An arginine on a helix of the target, a DUF7673 domain-containing protein from Pseudomonadota, lay between two acidic side chains of the starting antibody Fv, one from each chain. Right beside it, a target leucine met the first light-chain CDR.

Target sequence: MNTAALIQLWNVTQIHQGTSGARAAAGVLLGLYNGSRFPFDLTDLRVLDDSNLEAAMEVMRCDASRCQMEVHAWLNRLTGRHDFGQRFEHLAHEWRRKGKCKREYLDPLSPAHITIAAAAPDDAGDAA

Starting Fv: VH: QITLKESGPTLVKPTQTLTLTCTVSGFSLTSIPVHWIRQPPGKALEWLGVIWGNGVTEYNAAFMSRLTITKDNSKNQVVLTMNNMDPVDTATYYCARPKYEEPELTYWGQGTLVTVSS VL: DIQMTQSPSSLSASVGDRVTITCKASQDVYPILAWYQQKPGKAPKLLIYDGSKRATGVPDRFSGSGYGTDFTFTISSLQPEDIATYFCQQFFNNVWTFGQGTKLEIK

Modelled complex:
Amino acid sequence: MNTAALIQLWNVTQIHQGTSGARAAAGVLLGLYNGSRFPFDLTDLRVLDDSNLEAAMEVMRCDASRCQMEVHAWLNRLTGRHDFGQRFEHLAHEWRRKGKCKREYLDPLSPAHITIAAAAPDDAGDAA
Amino acid sequence: QITLKESGPTLVKPTQTLTLTCTVSGFSLTSIPVHWIRQPPGKALEWLGVIWGNGVTEYNAAFMSRLTITKDNSKNQVVLTMNNMDPVDTATYYCARPKYEEPELTYWGQGTLVTVSS
Amino acid sequence: DIQMTQSPSSLSASVGDRVTITCKASQDVYPILAWYQQKPGKAPKLLIYDGSKRATGVPDRFSGSGYGTDFTFTISSLQPEDIATYFCQQFFNNVWTFGQGTKLEIK
Repeated sequence: MNTAALIQLWNVTQIHQGTSGARAAAGVLLGLYNGSRFPFDLTDLRVLDDSNLEAAMEVMRCDASRCQMEVHAWLNRLTGRHDFGQRFEHLAHEWRRKGKCKREYLDPLSPAHITIAAAAPDDAGDAA
Repeated sequence: QITLKESGPTLVKPTQTLTLTCTVSGFSLTSIPVHWIRQPPGKALEWLGVIWGNGVTEYNAAFMSRLTITKDNSKNQVVLTMNNMDPVDTATYYCARPKYEEPELTYWGQGTLVTVSS
Repeated sequence: DIQMTQSPSSLSASVGDRVTITCKASQDVYPILAWYQQKPGKAPKLLIYDGSKRATGVPDRFSGSGYGTDFTFTISSLQPEDIATYFCQQFFNNVWTFGQGTKLEIK
């Protein structure tokens, strides 16, 4: 998996909620997560800017040809969390999927949205 | 029981082509990638490449001009071919695979020493 | 490509000592970093994955930490059987790169 491309695509869904770009990025990720429950309209790729389109294409290429684990499992490892399965179900719920989400997966998240950035240690000074 | 075993010549002359076979047992080559790694005597490990379950290959850029990895799923064999061998290619050659759903290299063969000399 | 630089390249320590080895990546690999032990004449063995998680059956004296570019591997109390070469590995973005290794010897 091209994990940098995956992080970029995930972050789009978390930062710009309600935009057509975030909807398209969410559509790609949900289609990879479960294409049977969350089919993706390929024409939605047209709303992505060049950088996000390249990230989406790279994630799809890696998942199709170099799959070792599912996209939500990659995100769990990249963050050290265990809740990205739930976060994908919440993403699906937000985009008005036909109620195919299990109720137990829709319990409130903490935090409700999460972006993935490189860990930056505090600078060399003390925290105030 | 998961096993990998490297086999092939132990001595190769400069300019010759090396062919090594990794024979696997306890898993299907259609479901798991197999990697080749080498280690020159007393030196660091060098990743050479990988063949994925669907037959897609990826190679270390430093070796890609003379390196080919193929497999035969029915024979449980992964084959490394390296052209134009040189004495600096003297190394122990390993094949290795990850666990399912984990990319780390958990299962390794014993390795086979290949010496390149006149 | 991502380059991995280990420090030190060799180390001598006494039984019971705390041993620390570092690994620096030339770019951010998040937690996607593993540590391997290779005893003389043997194939490598995975000890640590995701920077800090012990593989199954690995003793508690082995630990790892770090995220991003700077990673640390620690043996809390060195044992005689820990004589080996240790190396880090990353596979971020489907590029497998090993560090050059650290040879550990007992004084």

All structures and effects on binding here are a prediction model's presumably reasonable guesses, and none was measured. Numbering is sequential along each chain. Antibody residues are marked heavy or light, and all others belong to the target.

The arginine was R77, and its partners were heavy E104 and light D50. Its neighbour L78 was covered by light Y30, light P31 and light I32. CDR-L3 lay against the target's N-terminal residues and W74, while CDR-H2 met the loop carrying a second arginine, R66. Each mutant was made from, and compared with, the best design up to that point, which I call the template.

Taken alone, heavy E104H in CDR-H3 was predicted to bind far less tightly than the template. The glutamate had formed a salt bridge with R77, which a largely neutral histidine would not be expected to replace. The mutant could not be placed on the target with confidence, so nothing reliable can be said about the histidine's own contacts.

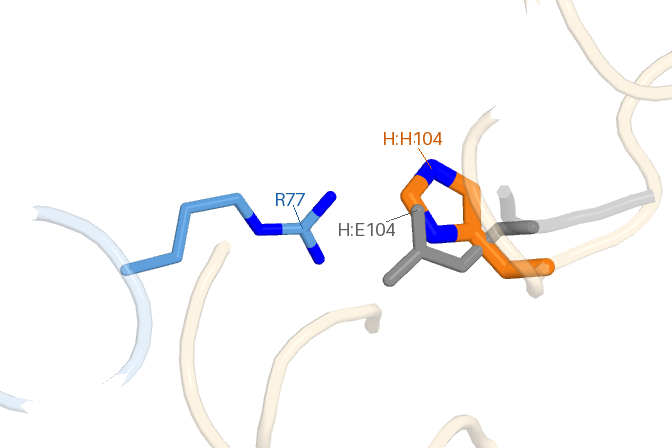
Heavy E104H near target R77, with the mutant laid onto the template's pose, the old side chain in gray, the new one in orange and the target in blue. These views use one predicted model apiece and draw its polar contacts as dashes; the text goes by what most predictions agree on, which may be fewer bonds.

Heavy E58D, in CDR-H2, stabilized the modelled complex and became the template. Both acids lay against R66 and formed a salt bridge with it. Elsewhere, light Y67 gained a hydrogen bond to the A117 backbone, and heavy P103 came away from R77. Aspartate is one methylene shorter and may hold the same charge pair with less flexibility to give up, though the contacts do not establish that.

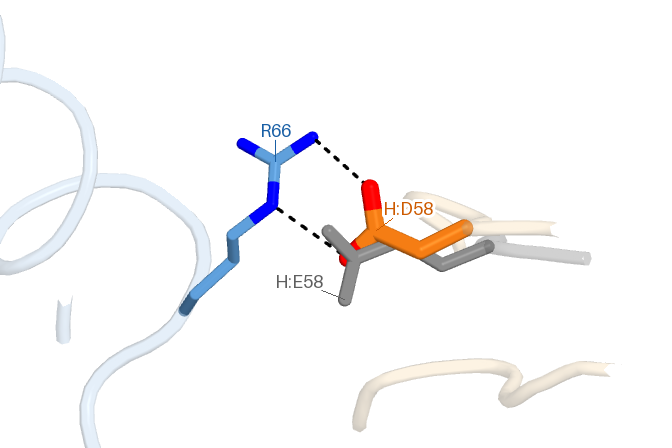
Heavy E58D with target R66.

The computed effect of heavy E102Y, in CDR-H3, was detrimental. The glutamate had only grazed Q68 and R77, and the tyrosine only grazed R77. Farther off, light N93 lost hydrogen bonds to the T3 and A4 backbone, and light Y67 switched its backbone partner from A117 to L78. The bulky ring may have shifted the fit without adding a useful contact.

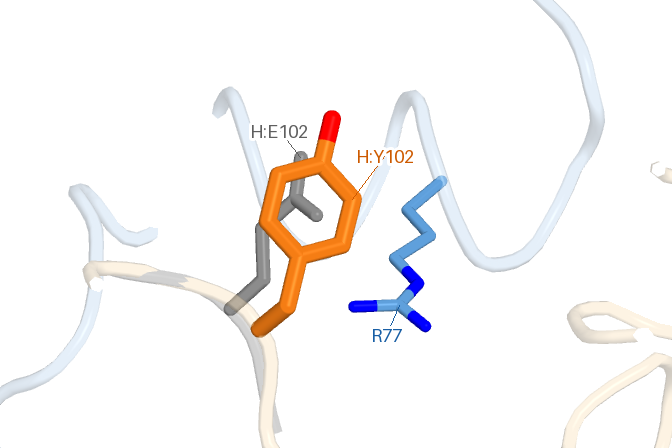
Heavy E102Y with target R77.

Heavy E104S probably impaired binding, according to the prediction. The short, uncharged serine gave up the salt bridge to R77 and found no lasting partner. Heavy E102 paired with the arginine instead, and light I32 reached W74, but heavy P103 left M69 and light Y67 left A117 and A119. A nearby acid was apparently no adequate substitute for one at heavy 104.

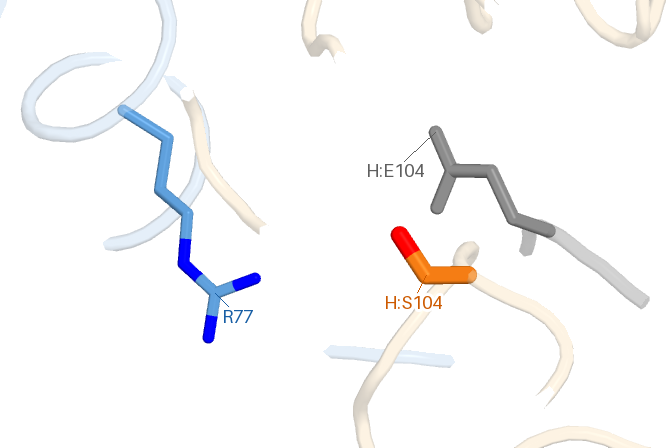
Heavy E104S with target R77.

All told, the light P31L mutant was predicted to bind more strongly, and it became the template, carrying heavy E58D with it. Proline at this CDR-L1 position had rested on L78 alone, whereas leucine covered both L78 and T79. Light Y30 and light F92 also closed in on L78. The longer aliphatic side chain plausibly filled out a hydrophobic cluster around the end of the target helix.

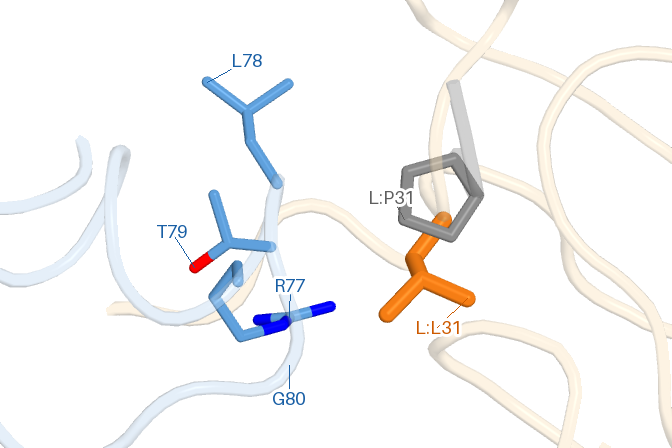
Light P31L with target R77, L78, T79 and G80.

On its own, light F92Y in CDR-L3 gave about the same predicted binding as the template and was not kept. Phenylalanine had touched T3, A4, I7 and L78. Tyrosine held all of these but I7, while light L31 slipped off L78. The aromatic ring seemed to do much the same job, with no evident benefit from the hydroxyl.

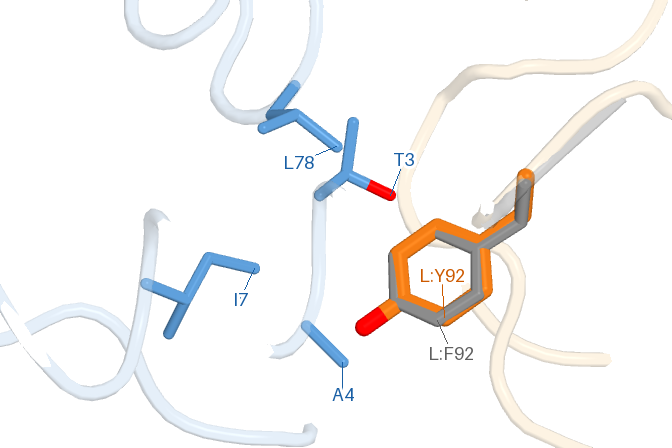
Light F92Y with target T3, A4, I7 and L78.

Heavy E102K left the stability of the modelled complex essentially unchanged, and the template stayed. Lysine brushed Q68 and R77 as lightly as glutamate had, and light N94 added a main-chain hydrogen bond with M1. Tolerance of a full charge reversal suggests that the earlier tyrosine suffered from its shape more than from the loss of the acid.

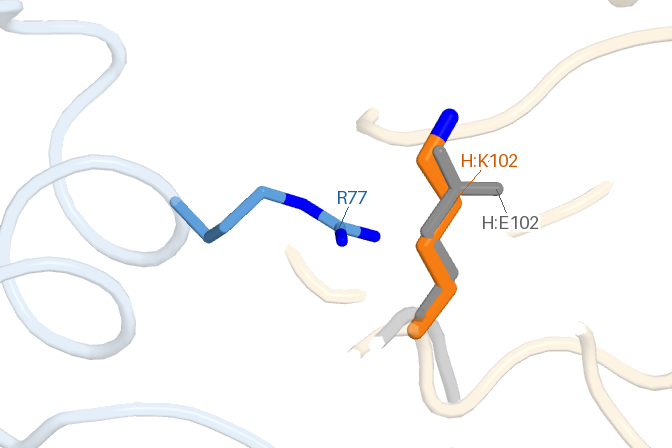
Heavy E102K with target R77.

The predicted effect of light L31D was strongly detrimental. Aspartate still lay against L78 but no longer reached T79. That loss alone seems small for so large a drop. More likely, a carboxylate pressed against a leucine pays heavily for shedding water, and it may also be repelled by the backbone carbonyls at the helix's C-terminal end.

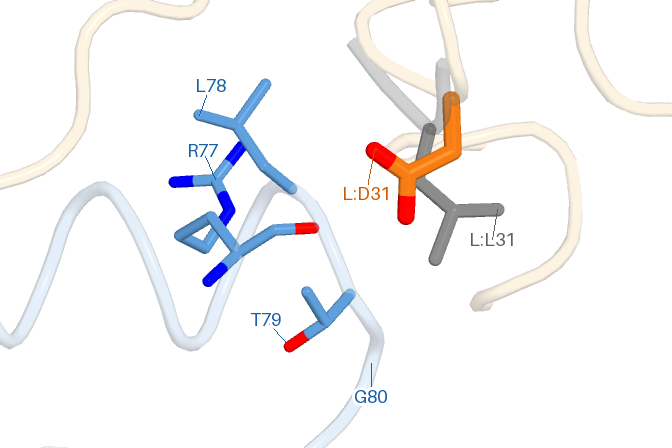
Light L31D with target R77, L78, T79 and G80.

Heavy D58Q probably weakened binding, as modelled. Aspartate had both packed against R66 and paired with its charge, while glutamine made only glancing contact. Since glutamine is close in size to the original glutamate, which had also formed the salt bridge, the missing charge is the likeliest cause.

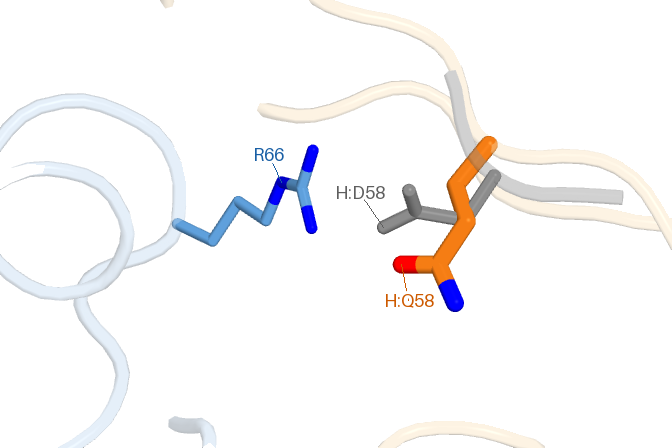
Heavy D58Q with target R66.

Overall, the light Y30F mutant was expected to bind much like the template, so the tyrosine stayed. Either ring at this CDR-L1 position lay against I7, L78 and the stretch from I116 to A118. These side chains are all nonpolar, which fits the ring providing the contact and the hydroxyl being dispensable.

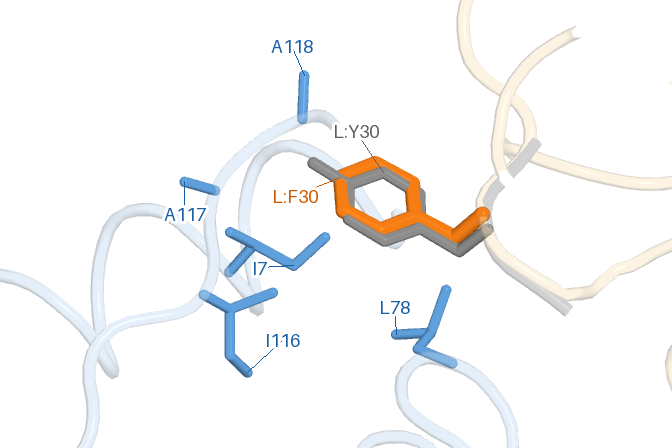
Light Y30F with target I7, L78, I116, A117 and A118.

Taken alone, heavy E101K in CDR-H3 may well have bound as tightly as the template, going by the prediction, and it was not carried forward. Glutamate and lysine both just skimmed Q68 and M69, and heavy P103 regained contact with R77. As at heavy 102, the sign of the charge seemed to matter little for so loosely engaged a side chain.

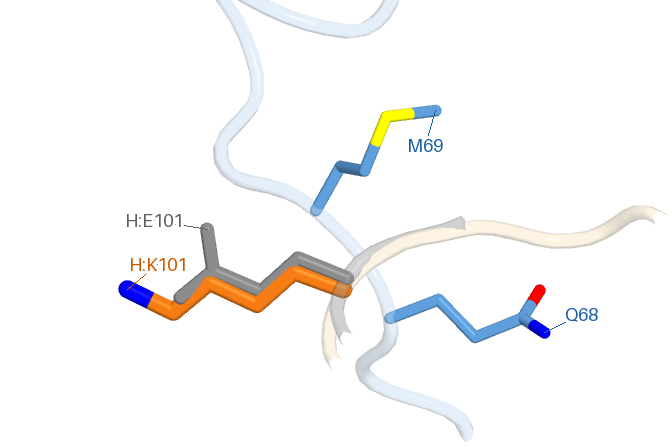
Heavy E101K with target Q68 and M69.

Light N93V, in CDR-L3, left the modelled complex about as stable as before, and the asparagine was retained. It had made hydrogen bonds with T3 and the A4 backbone, whereas valine only brushed the residues from M1 to A4. The contacts do not explain why this cost so little. Perhaps hydrogen bonds near an exposed chain end are worth little more than those the same groups make with water.

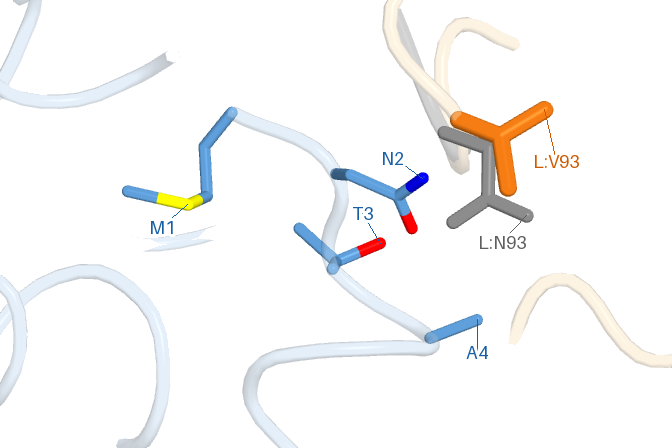
Light N93V with target M1, N2, T3 and A4.

The computed effect of light F91M, also in CDR-L3, was neutral, and the template stood. The phenyl ring had leaned on W74, but methionine made no consistent target contact. Heavy E101 settled against Q68 and M69, and light N94 gained a main-chain bond to M1. Meanwhile, packing was lost between heavy D58 and R66, heavy P103 and M69, and light L31 and L78. These changes may have roughly cancelled.

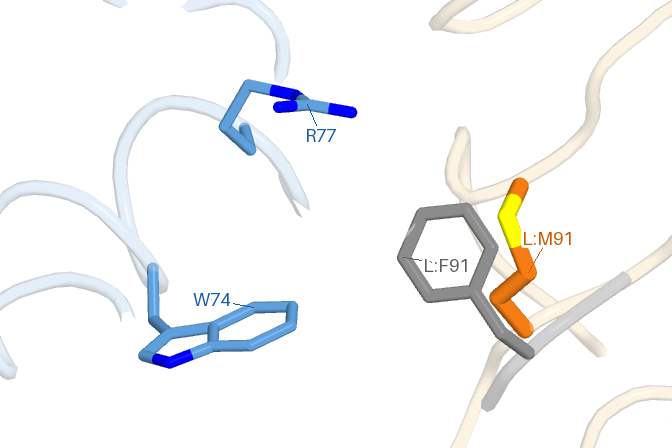
Light F91M with target W74 and R77.

Light I32E, in CDR-L1, was predicted to impair binding severely. Isoleucine had packed against R77 and L78. Glutamate kept the L78 contact and even formed a salt bridge with R77, but among several shifts nearby, light L31 lost L78 and light Y67 lost A119. With heavy E104 and light D50 already serving the arginine, another acid probably earned too little to pay for placing a charge in the hydrophobic cluster.

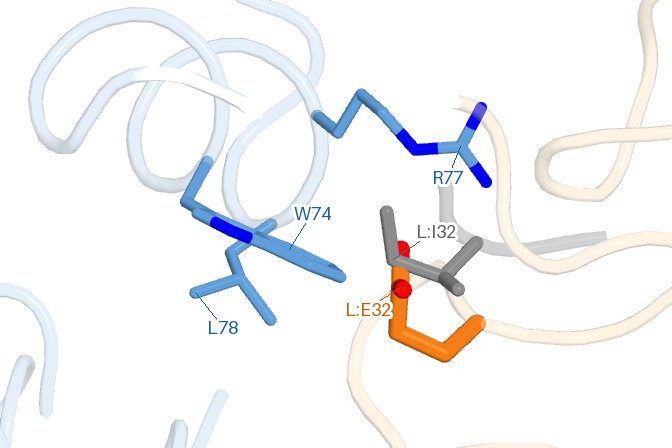
Light I32E with target W74, R77 and L78.

All told, the heavy D58L mutant bound more weakly in the model. Both the salt bridge and the packing against R66 disappeared, and leucine found no stable contact in their place. A polar and a nonpolar neutral residue had thus each fallen short here, which points to a preference for the carboxylate.

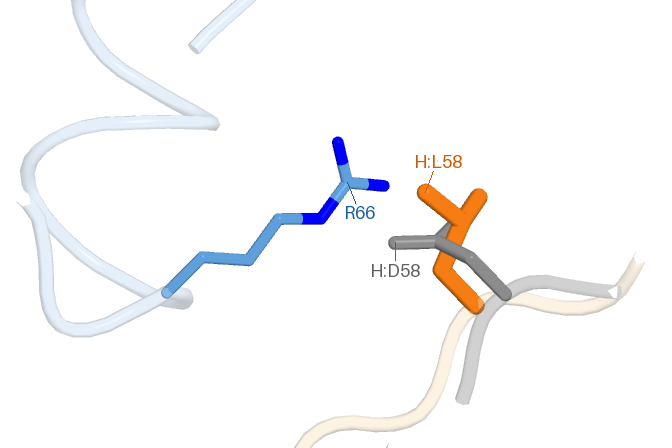
Heavy D58L with target R66.

By itself, light L31E was predicted to bind far less tightly than the template. Glutamate abandoned L78 and T79 for G80, lying against it and hydrogen bonding to its backbone. Light Y30 lost A118, and light F92 lost A4 and I7. The new bond apparently could not make up for the disrupted nonpolar packing, and the similar result with aspartate suggests that an acid of either length suits this spot poorly.

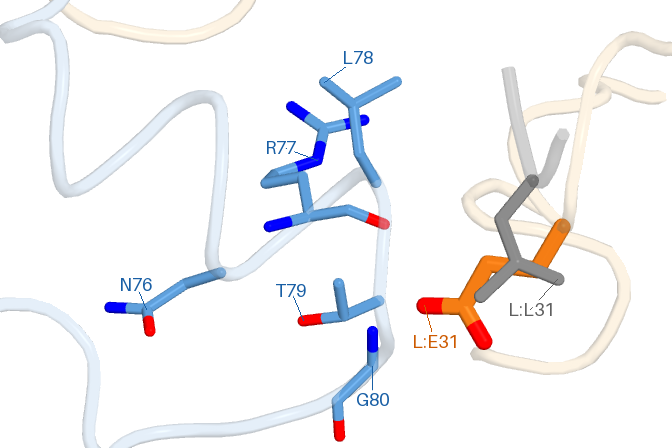
Light L31E with target N76, R77, L78, T79 and G80.

Light I32L stabilized the modelled complex and became the template. Leucine kept the contacts with R77 and L78 and also reached T3. Heavy E101 settled onto Q68 and M69, and light N94 gained a main-chain hydrogen bond with M1, though both changes had also accompanied the neutral light F91M. Moving the branch one carbon outward probably let the side chain fit better between the two target helices while remaining nonpolar.

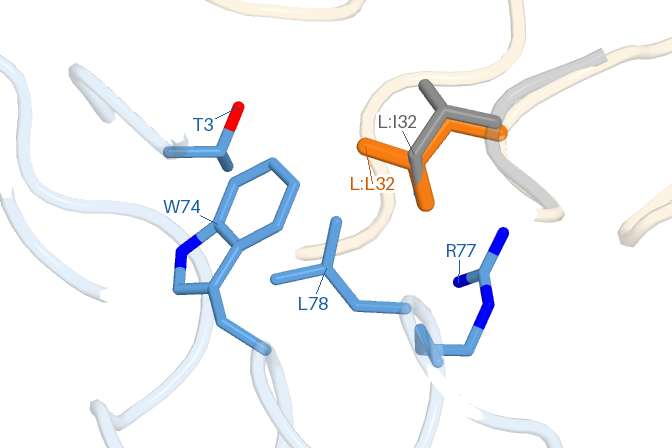
Light I32L with target T3, W74, R77 and L78.

The best design in the series was heavy E58D + light P31L + light I32L. It ranked far above the starting Fv in predicted binding, and its interface was modelled with confidence.

Final Fv: VH: QITLKESGPTLVKPTQTLTLTCTVSGFSLTSIPVHWIRQPPGKALEWLGVIWGNGVTDYNAAFMSRLTITKDNSKNQVVLTMNNMDPVDTATYYCARPKYEEPELTYWGQGTLVTVSS VL: DIQMTQSPSSLSASVGDRVTITCKASQDVYLLLAWYQQKPGKAPKLLIYDGSKRATGVPDRFSGSGYGTDFTFTISSLQPEDIATYFCQQFFNNVWTFGQGTKLEIK

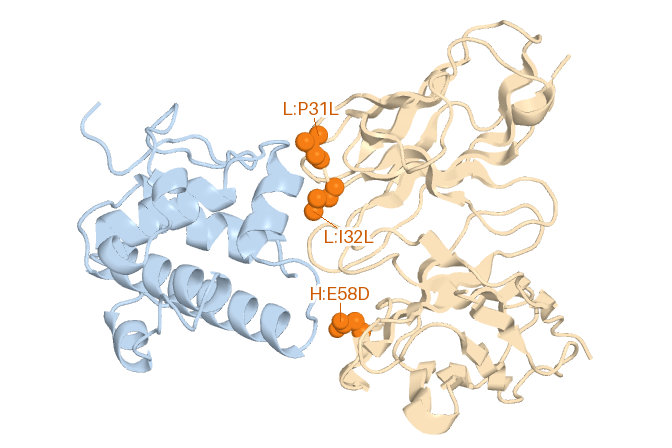
The final complex, with the target in pale blue, the antibody in pale orange and the side chains of heavy E58D + light P31L + light I32L as orange spheres.

The predictions favor a binder that meets the target's two arginines with well-placed acids and surrounds L78 with nonpolar side chains. For R77, that means keeping glutamate at heavy 104, alongside light D50, which was never varied. For R66, it means a carboxylate at heavy 58, preferably aspartate, next to the packing supplied by the likewise untested heavy W52. Around L78, leucine was the best residue tried at both light 31 and light 32, flanked by aromatic rings at light 30 and light 92, where phenylalanine and tyrosine served about equally.

There appears to be more freedom at heavy 101 and heavy 102, which each accepted lysine, and at light 91 and light 93, which accepted methionine and valine respectively. The predictions argue against removing the acid at heavy 58 or heavy 104 and against tyrosine at heavy 102. They argue strongly against an acid at light 31 or light 32, even when it offers a new hydrogen bond or salt bridge.